Engineer: How does the starting nanobody sit on its target, the bacterial large ribosomal subunit protein bL21?

Target: MYAIVESGGKQYKVQEGELFRVELLKSEEGSTLDISDVLAVVDGDNFKFGTPRVEGAKVVCSVLKHDKAKKILVFKYKPKKNYRRKQGHRQPYTLLKVEKIEA

Starting nanobody: EVQLVESGGGLVQPGGSLRLSCAASGYTISRLFTGWYRQAPGKGREFVAAIATAGFTLYADSVKGRFTISRDNSKNTVYLQMNSLRAEDTAVYYCAAVDPYASSKIYWGQGTQVTVSS

This is the structural model for those sequences.
């Protein structure tokens, strides 16, 4: 069984036991949260569309940590001086574990 | 109003391949959750494959590994590549779509017949 969920304006394909990163949430580390923005659920050969959401469905998650992604180099190039300006950026995220998909 | 037009159905031998097309009009296909269903004689419609607005693909267990769904936004079209076809794949294949943020309605095409026979 897996679901498509939305968090922070982004979609995620998830299943029970999976770890996934979402846009930073305010929930406390170690807490449990429910994602009720369930767009679709697939269970073997069965599929439920949301219209716009799958009613009664939720994904129960554990909040494992809040952190920042690995640094990426963001270059600002100035052609006439052949100059490259490096900028470090680390995207904040929340790491979730899928404990249960309730459909 | 969303309109979906399927094409690419036909008669094919077991083990053969077909590619179905679902052309959308009246809406940008990338904003739709689009999928394929099929209905064999005497059976209800069953899920085959879908592609989410974000591009995630979803498959029924019965077709996983044989069928591939894809989307071409420049042609406003979703495709179903069907390989290693079997007699049990014989059905009318329907394209279906929903806007997951705006619509409470599922839009359906008219269907295209796929027949797998020797």
């Amino acid at each position: 069984m897996y679901a498509i969920v939305e968090s922070g304006g982004k979609q995620y394909k998830v299943q029970e036991g999976e770890l996934f990163r979402v846009e930073l949430l305010k929930s406390e580390e170690g807490s449990t949260l429910d994602i009720s923005d369930v767009l679709a659920v697939v269970d073997g050969d069965n599929f439920k569309f949301g219209t716009p959401r799958v009613e009664g469905a939720k994904v129960v998650c554990s909040v494992l940590k809040h952190d920042k992604a690995k640094k990426i180099l963001v270059f600002k190039y100035k052609p006439k001086k052949n100059y490259r300006r490096k900028q470090g950026h680390r995207q904040p995220y929340t790491l979730l574990k899928v404990e249960k998909i309730e459909a | 109003e969303v309109q979906l037009v399927e094409s690419g159905g036909g008669l094919v031998q077991p083990g053969g391949s077909l590619r179905l097309s679902c052309a959308a009009s009246g809406y940008t296909i990338s904003r739709l959750f689009t999928g394929w269903y099929r209905q064999a004689p005497g059976k209800g419609r069953e899920f085959v494959a879908a592609i989410a607005t974000a591009g995630f693909t979803l498959y029924a267990d019965s077709v996983k590994g044989r069928f591939t769904i894809s989307r071409d936004n420049s042609k406003n079209t979703v495709y179903l590549q069907m390989n290693s076809l079997r007699a049990e794949d014989t059905a009318v294949y329907y394209c279906a779509a929903v806007d997951p943020y705006a619509s409470s309605k599922i839009y359906w095409g008219q269907g295209t017949q796929v027949t797998v026979s020797s």

Analyst: Every structure and outcome here is predicted, not measured. Numbering runs sequentially along each chain, without an antibody scheme. The binder's CDR2 lies across target strand residues Y2, I4 and Q11 to K13. Binder F33, F47, A50, L58, V98 and I106 cover a hydrophobic patch around target V42, F47 and F49. Binder residues 60 to 62 meet the target's G44–D45 loop, while CDR3 reaches target E6, Q11 and R53.

Engineer: With that design as the baseline, would F56H tighten or loosen the grip?

Analyst: Loosen it greatly, the prediction says. In CDR2, F56 rests against target I4, Q11, Y12 and K13, whereas the histidine variant cannot be placed reliably. A smaller, more polar ring probably covers that surface poorly.

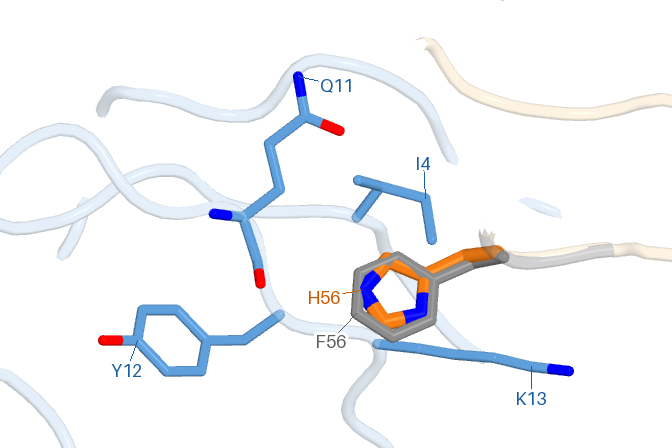
F56H overlaid on the baseline pose, with the old side chain gray, the new one orange and target I4, Q11, Y12 and K13 blue. Here and below, any dashes link polar atoms that lie close in one sampled model; the text goes by what most predictions agree on, which may be fewer bonds.

Engineer: Does L58W with Y101E bind less or more avidly than the baseline?

Analyst: Less avidly, as modelled, with no dependable pose. Binder L58 nestles among target Y2, I4, K13, V42 and F47, and binder Y101 hydrogen-bonds to target E6 and Q11. Tryptophan may crowd the first site, or glutamate may repel E6.

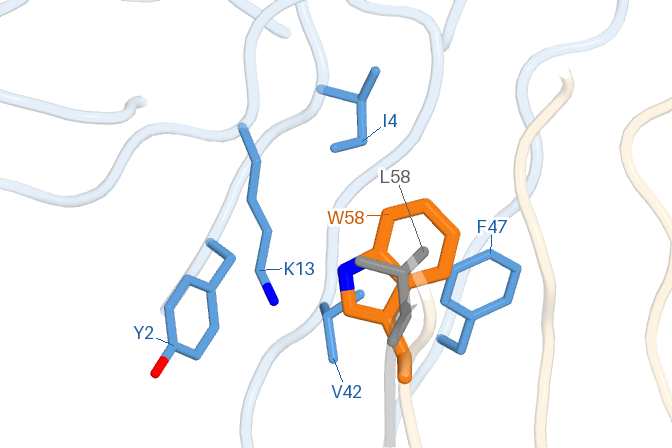
L58W beside target Y2, I4, K13, V42 and F47.

Engineer: Do L58R and S104W make the binder less effective?

Analyst: Yes, far less effective in the prediction, and its placement is uncertain. Arginine brings a charge into leucine's largely hydrophobic site, a plausible cost. CDR3's S104 only grazes target T51, but a bulky tryptophan there could also contribute.

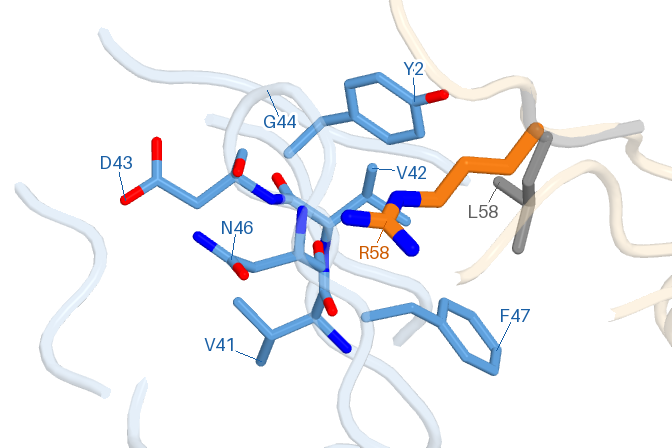
L58R overlaid on the baseline pose, near target Y2, V42, D43 and F47.

Engineer: Is Y59W with Y101R an upgrade or a downgrade?

Analyst: A predicted downgrade, without a clear binding mode. Binder Y59 bonds to target Y2 through its backbone, which tryptophan could preserve. That casts suspicion on replacing Y101, with its bonds to target E6 and Q11, though neither edit is isolated.

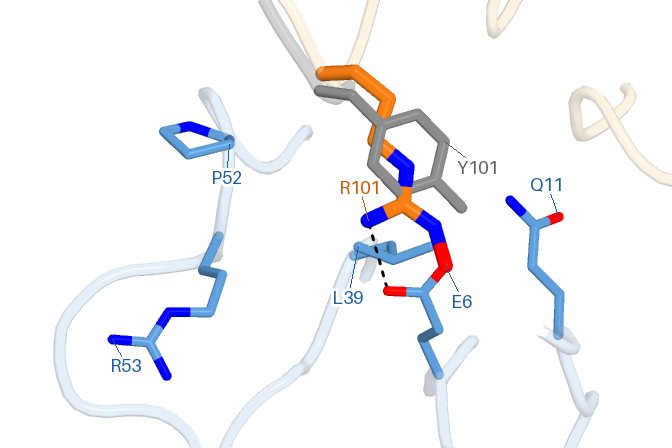
Y101R near target E6, Q11, L39, P52 and R53.

Engineer: Can F33Y with Y59S out-bind the baseline?

Analyst: No, it is expected to fall short, and no trustworthy pose emerges. CDR1's F33 sits against target I4, A40, F47 and F49, where an added hydroxyl might be buried without a partner. Losing the ring at binder position 59 may matter too.

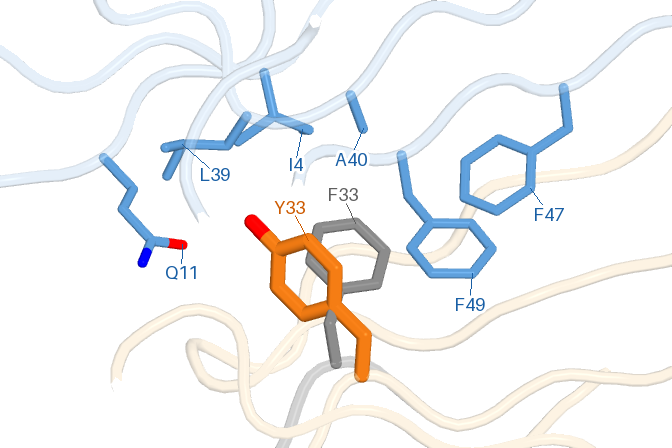
F33Y among target I4, A40, F47 and F49.

Engineer: Would A54L tighten or loosen the grip?

Analyst: Loosen it, by prediction. CDR2's A54 touches target Q11 and bonds to it through the backbone. Leucine may be too large for that close approach, though the variant's pose is too uncertain to tell.

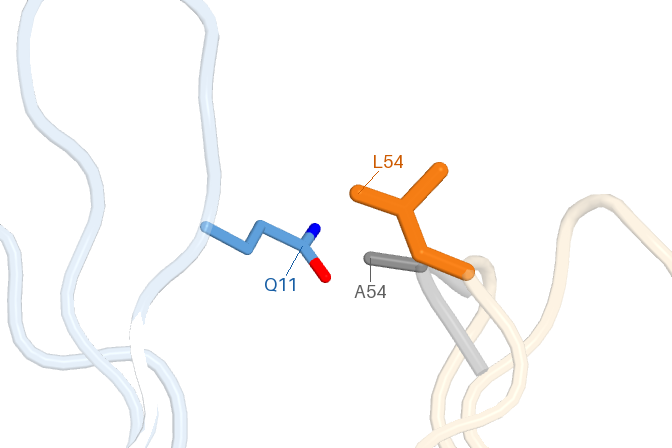
A54L beside target Q11.

Engineer: Does F33Y with Y101N bind less or more avidly?

Analyst: Less avidly, as computed, with its position unresolved. The hydroxyl again faces hydrophobic surroundings, and asparagine may be too short to reach target E6 and Q11 as Y101 does. Either could be responsible.

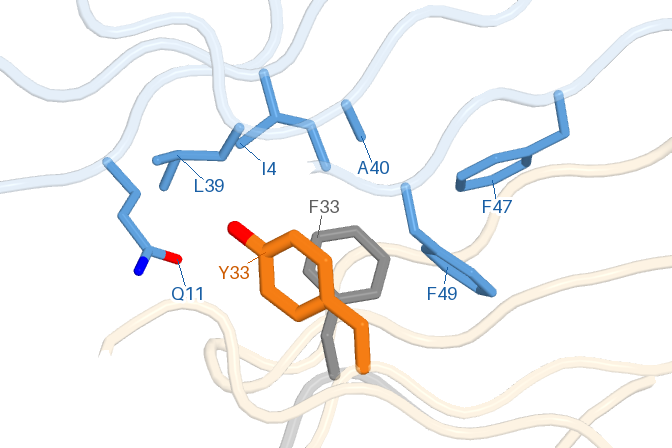
F33Y with target I4, Q11, L39, A40, F47 and F49.

Engineer: Do F33M and P100I render the binder less effective?

Analyst: No, they are predicted to make it far more effective, and both enter the baseline. M33 only brushes target L39, A40, F47 and F49, a lighter touch than phenylalanine's. In CDR3, P100's backbone bond to target R53 gives way to I100 packing against target L39, G50 and P52. Binder Y101 gains contact with target P52 while losing its E6 packing and Q11 bond, and binder D61 gains a backbone bond with target G44. Isoleucine's new hydrophobic contacts plausibly help, but the credit belongs to the pair.

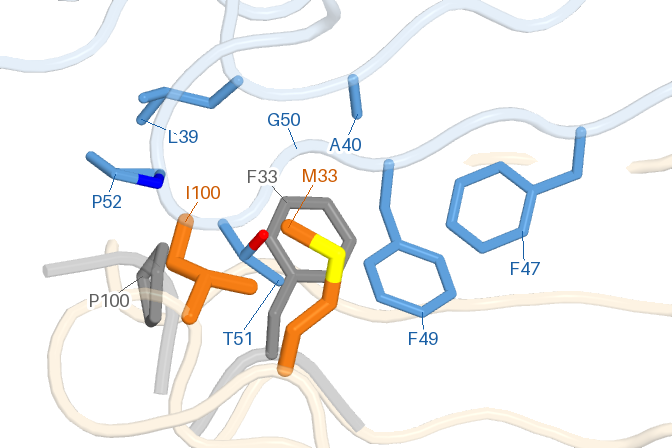
F33M and P100I with target L39, A40, F47, F49, G50 and P52.

Engineer: Is S103N an upgrade or a downgrade on this new baseline?

Analyst: A large downgrade, as modelled. CDR3's S103 scarcely reaches target T51, and asparagine finds no stable contact. Binder Y37 gains target F49, but I100 loses target G50 and P52, and Y101 also loses P52. Serine may therefore support the loop shape that positions its neighbours.

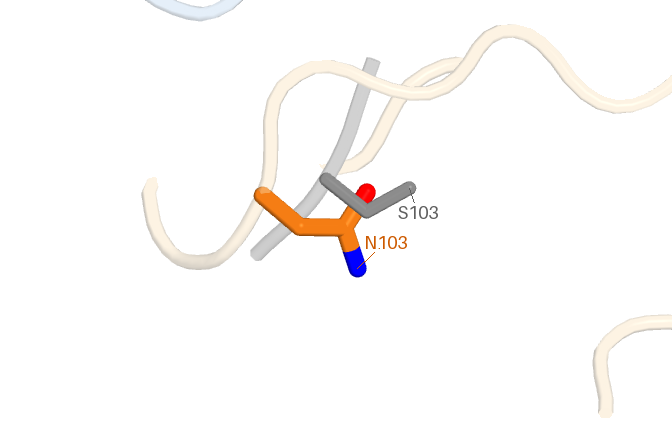
S103N, with no target residue near enough to draw.

Engineer: Can A52S with I106V out-bind the baseline?

Analyst: Yes, the prediction says it can, so both are kept. In CDR2, A52 hardly meets target Q11, whereas serine hydrogen-bonds to it, although binder A54's backbone bond to Q11 disappears. In CDR3, the smaller valine retains isoleucine's contact with target F49. The new hydroxyl is a plausible cause, but the trial does not separate the edits.

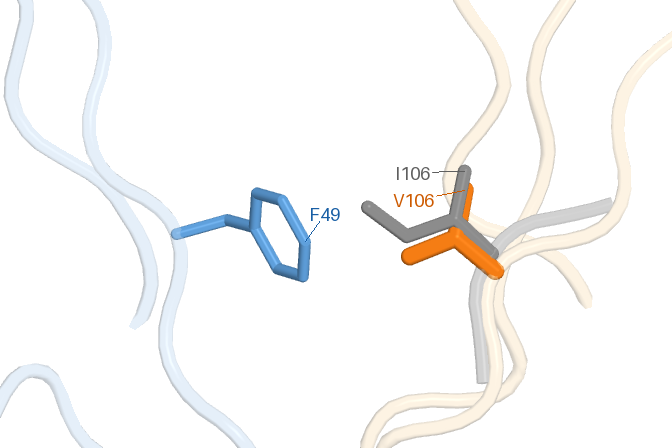
I106V beside target F49.

Engineer: Would F56Y with I100L tighten or loosen the grip?

Analyst: Loosen it sharply, as computed. Y56 keeps phenylalanine's contacts and adds a bond to the backbone of target Q11, and binder A54 regains its Q11 bond. However, L100 holds only target L39, losing G50 and P52, and binder Y101 loses P52 too. Leucine's different branching may fit that loop badly enough to outweigh the extra bonds.

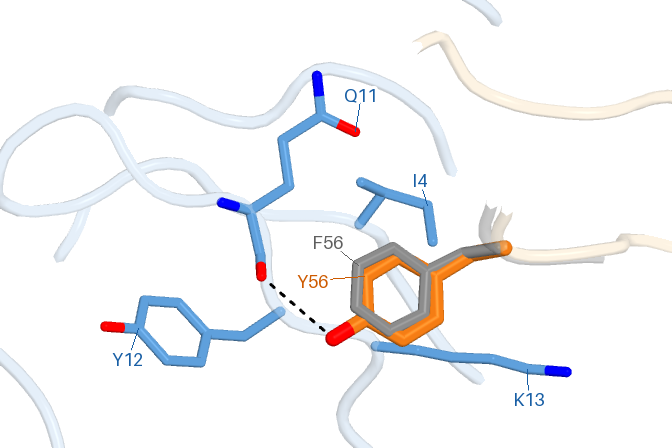
F56Y against target I4, Q11, Y12 and K13.

Engineer: Does I100P with S104Y bind less or more avidly?

Analyst: Far less avidly, by prediction. Proline gives up isoleucine's packing and merely skims target P52 and R53, while Y104 contacts target T51 as serine now does. Binder Y101 trades target P52 for its earlier E6 packing and Q11 bond. The weaker hold on the target loop seems the likelier cost.

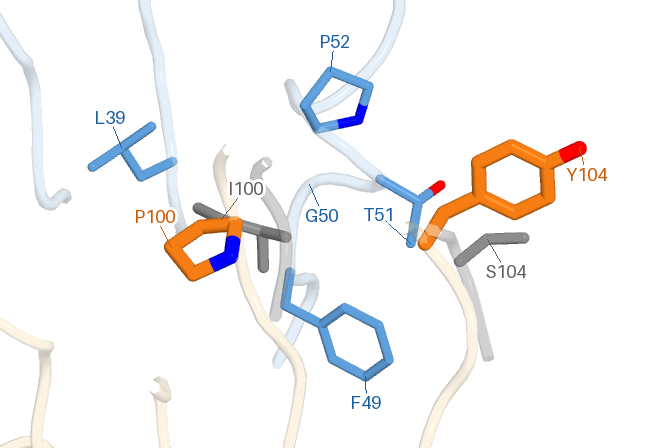
I100P and S104Y near target L39, G50, T51 and P52.

Engineer: Does I100P with S104D make it less effective?

Analyst: Yes, much less effective in the model. P100 recovers its backbone bond to target R53, but isoleucine's packing is gone, D104 lets go of target T51, and binder Y101 leaves target P52. Two large losses sharing proline suggest that position 100 matters, although position 104 changes in both.

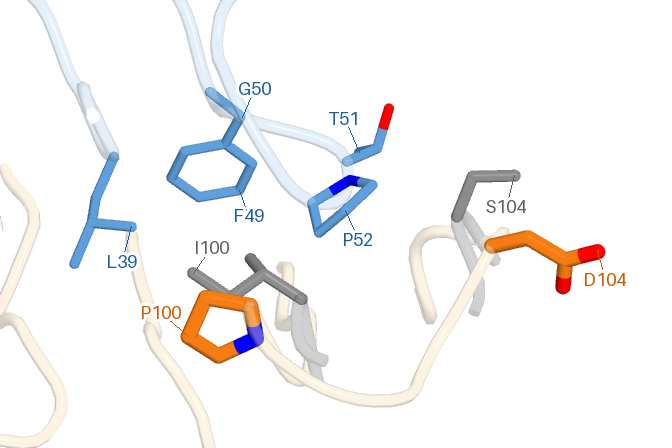
I100P and S104D near target L39, G50, T51 and P52.

Engineer: Is L58M an upgrade or a downgrade?

Analyst: A predicted upgrade, and it joins the baseline. Methionine touches the same target residues as the leucine it replaces: Y2, I4, V42 and F47. The contacts alone do not explain the gain, though a flexible, unbranched chain may settle there more comfortably.

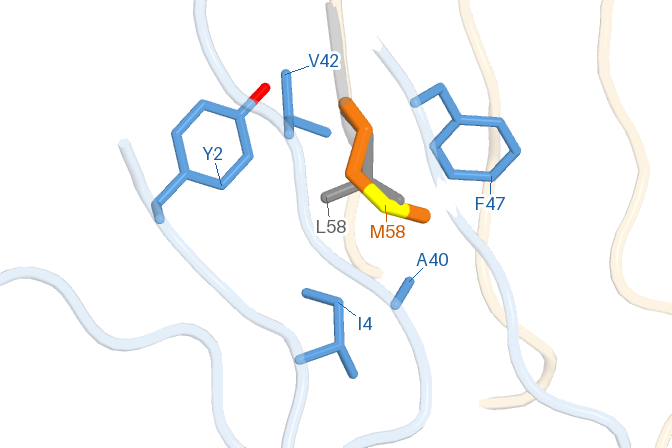
L58M among target Y2, I4, A40, V42 and F47.

Engineer: Can I100Y with S104Y out-bind that baseline?

Analyst: No, it is expected to fall far short. Y104 reaches target P52 as well as T51, and binder M33 and Y37 gain contacts. Yet Y100 keeps only target L39, and binder Y101 loses target P52. An aromatic ring may be unable to sit against the loop as isoleucine does.

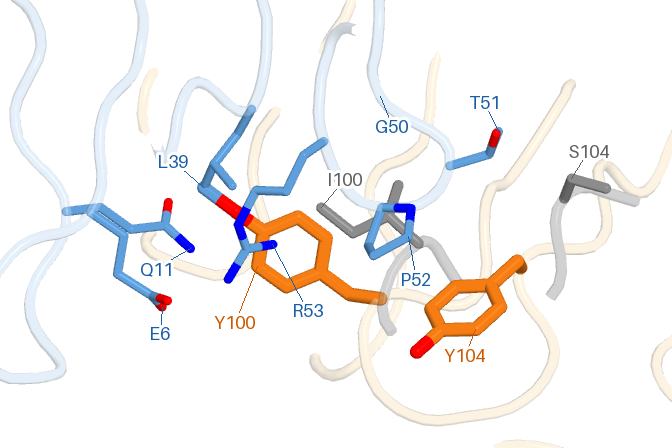
I100Y and S104Y with target L39, G50, T51, P52 and R53.

Engineer: Would M58Y with Y101G tighten or loosen the grip?

Analyst: Loosen it severely, in a prediction that yields no reliable pose. Tyrosine may overfill methionine's hydrophobic site. Glycine removes the side chain that bonds to target E6 and leans on P52, and may also make CDR3 floppier.

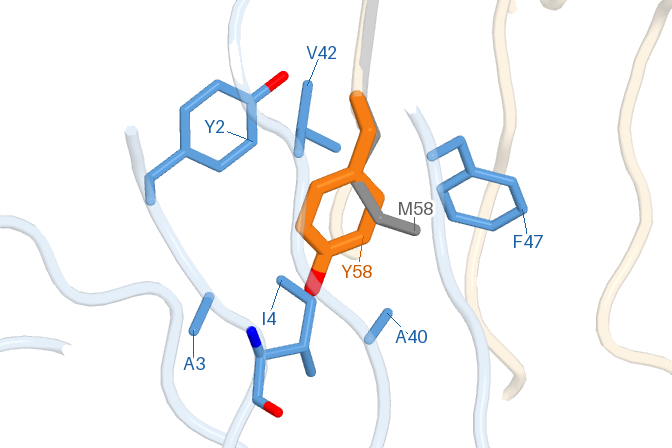
M58Y overlaid on the baseline pose, near target Y2, I4, V42 and F47.

Engineer: Which design comes out best overall?

Analyst: The one carrying F33M, A52S, L58M, P100I and I106V. It is predicted to bind far better than the start, with a confidently modelled interface.

Its sequence: EVQLVESGGGLVQPGGSLRLSCAASGYTISRLMTGWYRQAPGKGREFVAAISTAGFTMYADSVKGRFTISRDNSKNTVYLQMNSLRAEDTAVYYCAAVDIYASSKVYWGQGTQVTVSS

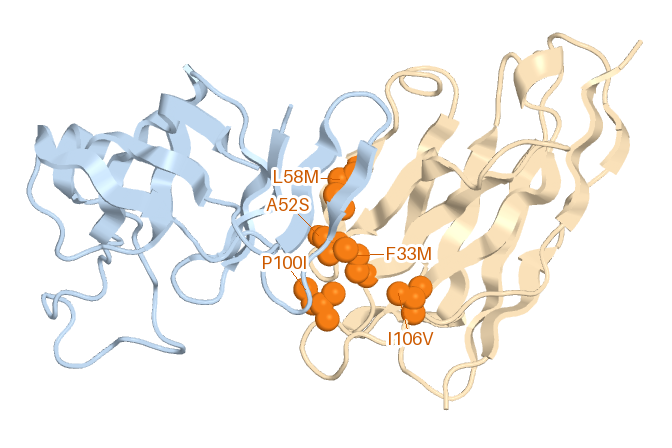
The whole final complex, with the target pale blue, the binder pale orange and side chains changed from the start as orange spheres.

Engineer: What does this target want from a binder?

Analyst: The predictions favor closely fitted hydrophobic side chains on the target's strands: phenylalanine at binder position 56 over target I4 and Q11 to K13, and methionine at 58 against target Y2, I4, V42 and F47. Binder V98 and V106 cover target F49. Isoleucine at 100, introduced together with M33, holds target L39, G50 and P52.

Hydrogen bonds surround that packing, from binder S52 and T53 to target Q11, binder Y101 to target E6, and binder D61 and S62 to the target's G44–D45 loop.

Single edits argue against histidine at binder position 56, leucine at 54 and asparagine at 103. Paired edits suggest, less firmly, avoiding aromatics or arginine at 58, tyrosine at 33, and replacements for I100 or Y101. The predictions also favor keeping CDR3 seated on the target's G50–P52 loop, since contacts gained elsewhere do not rescue variants in which I100's and Y101's packing there is lost.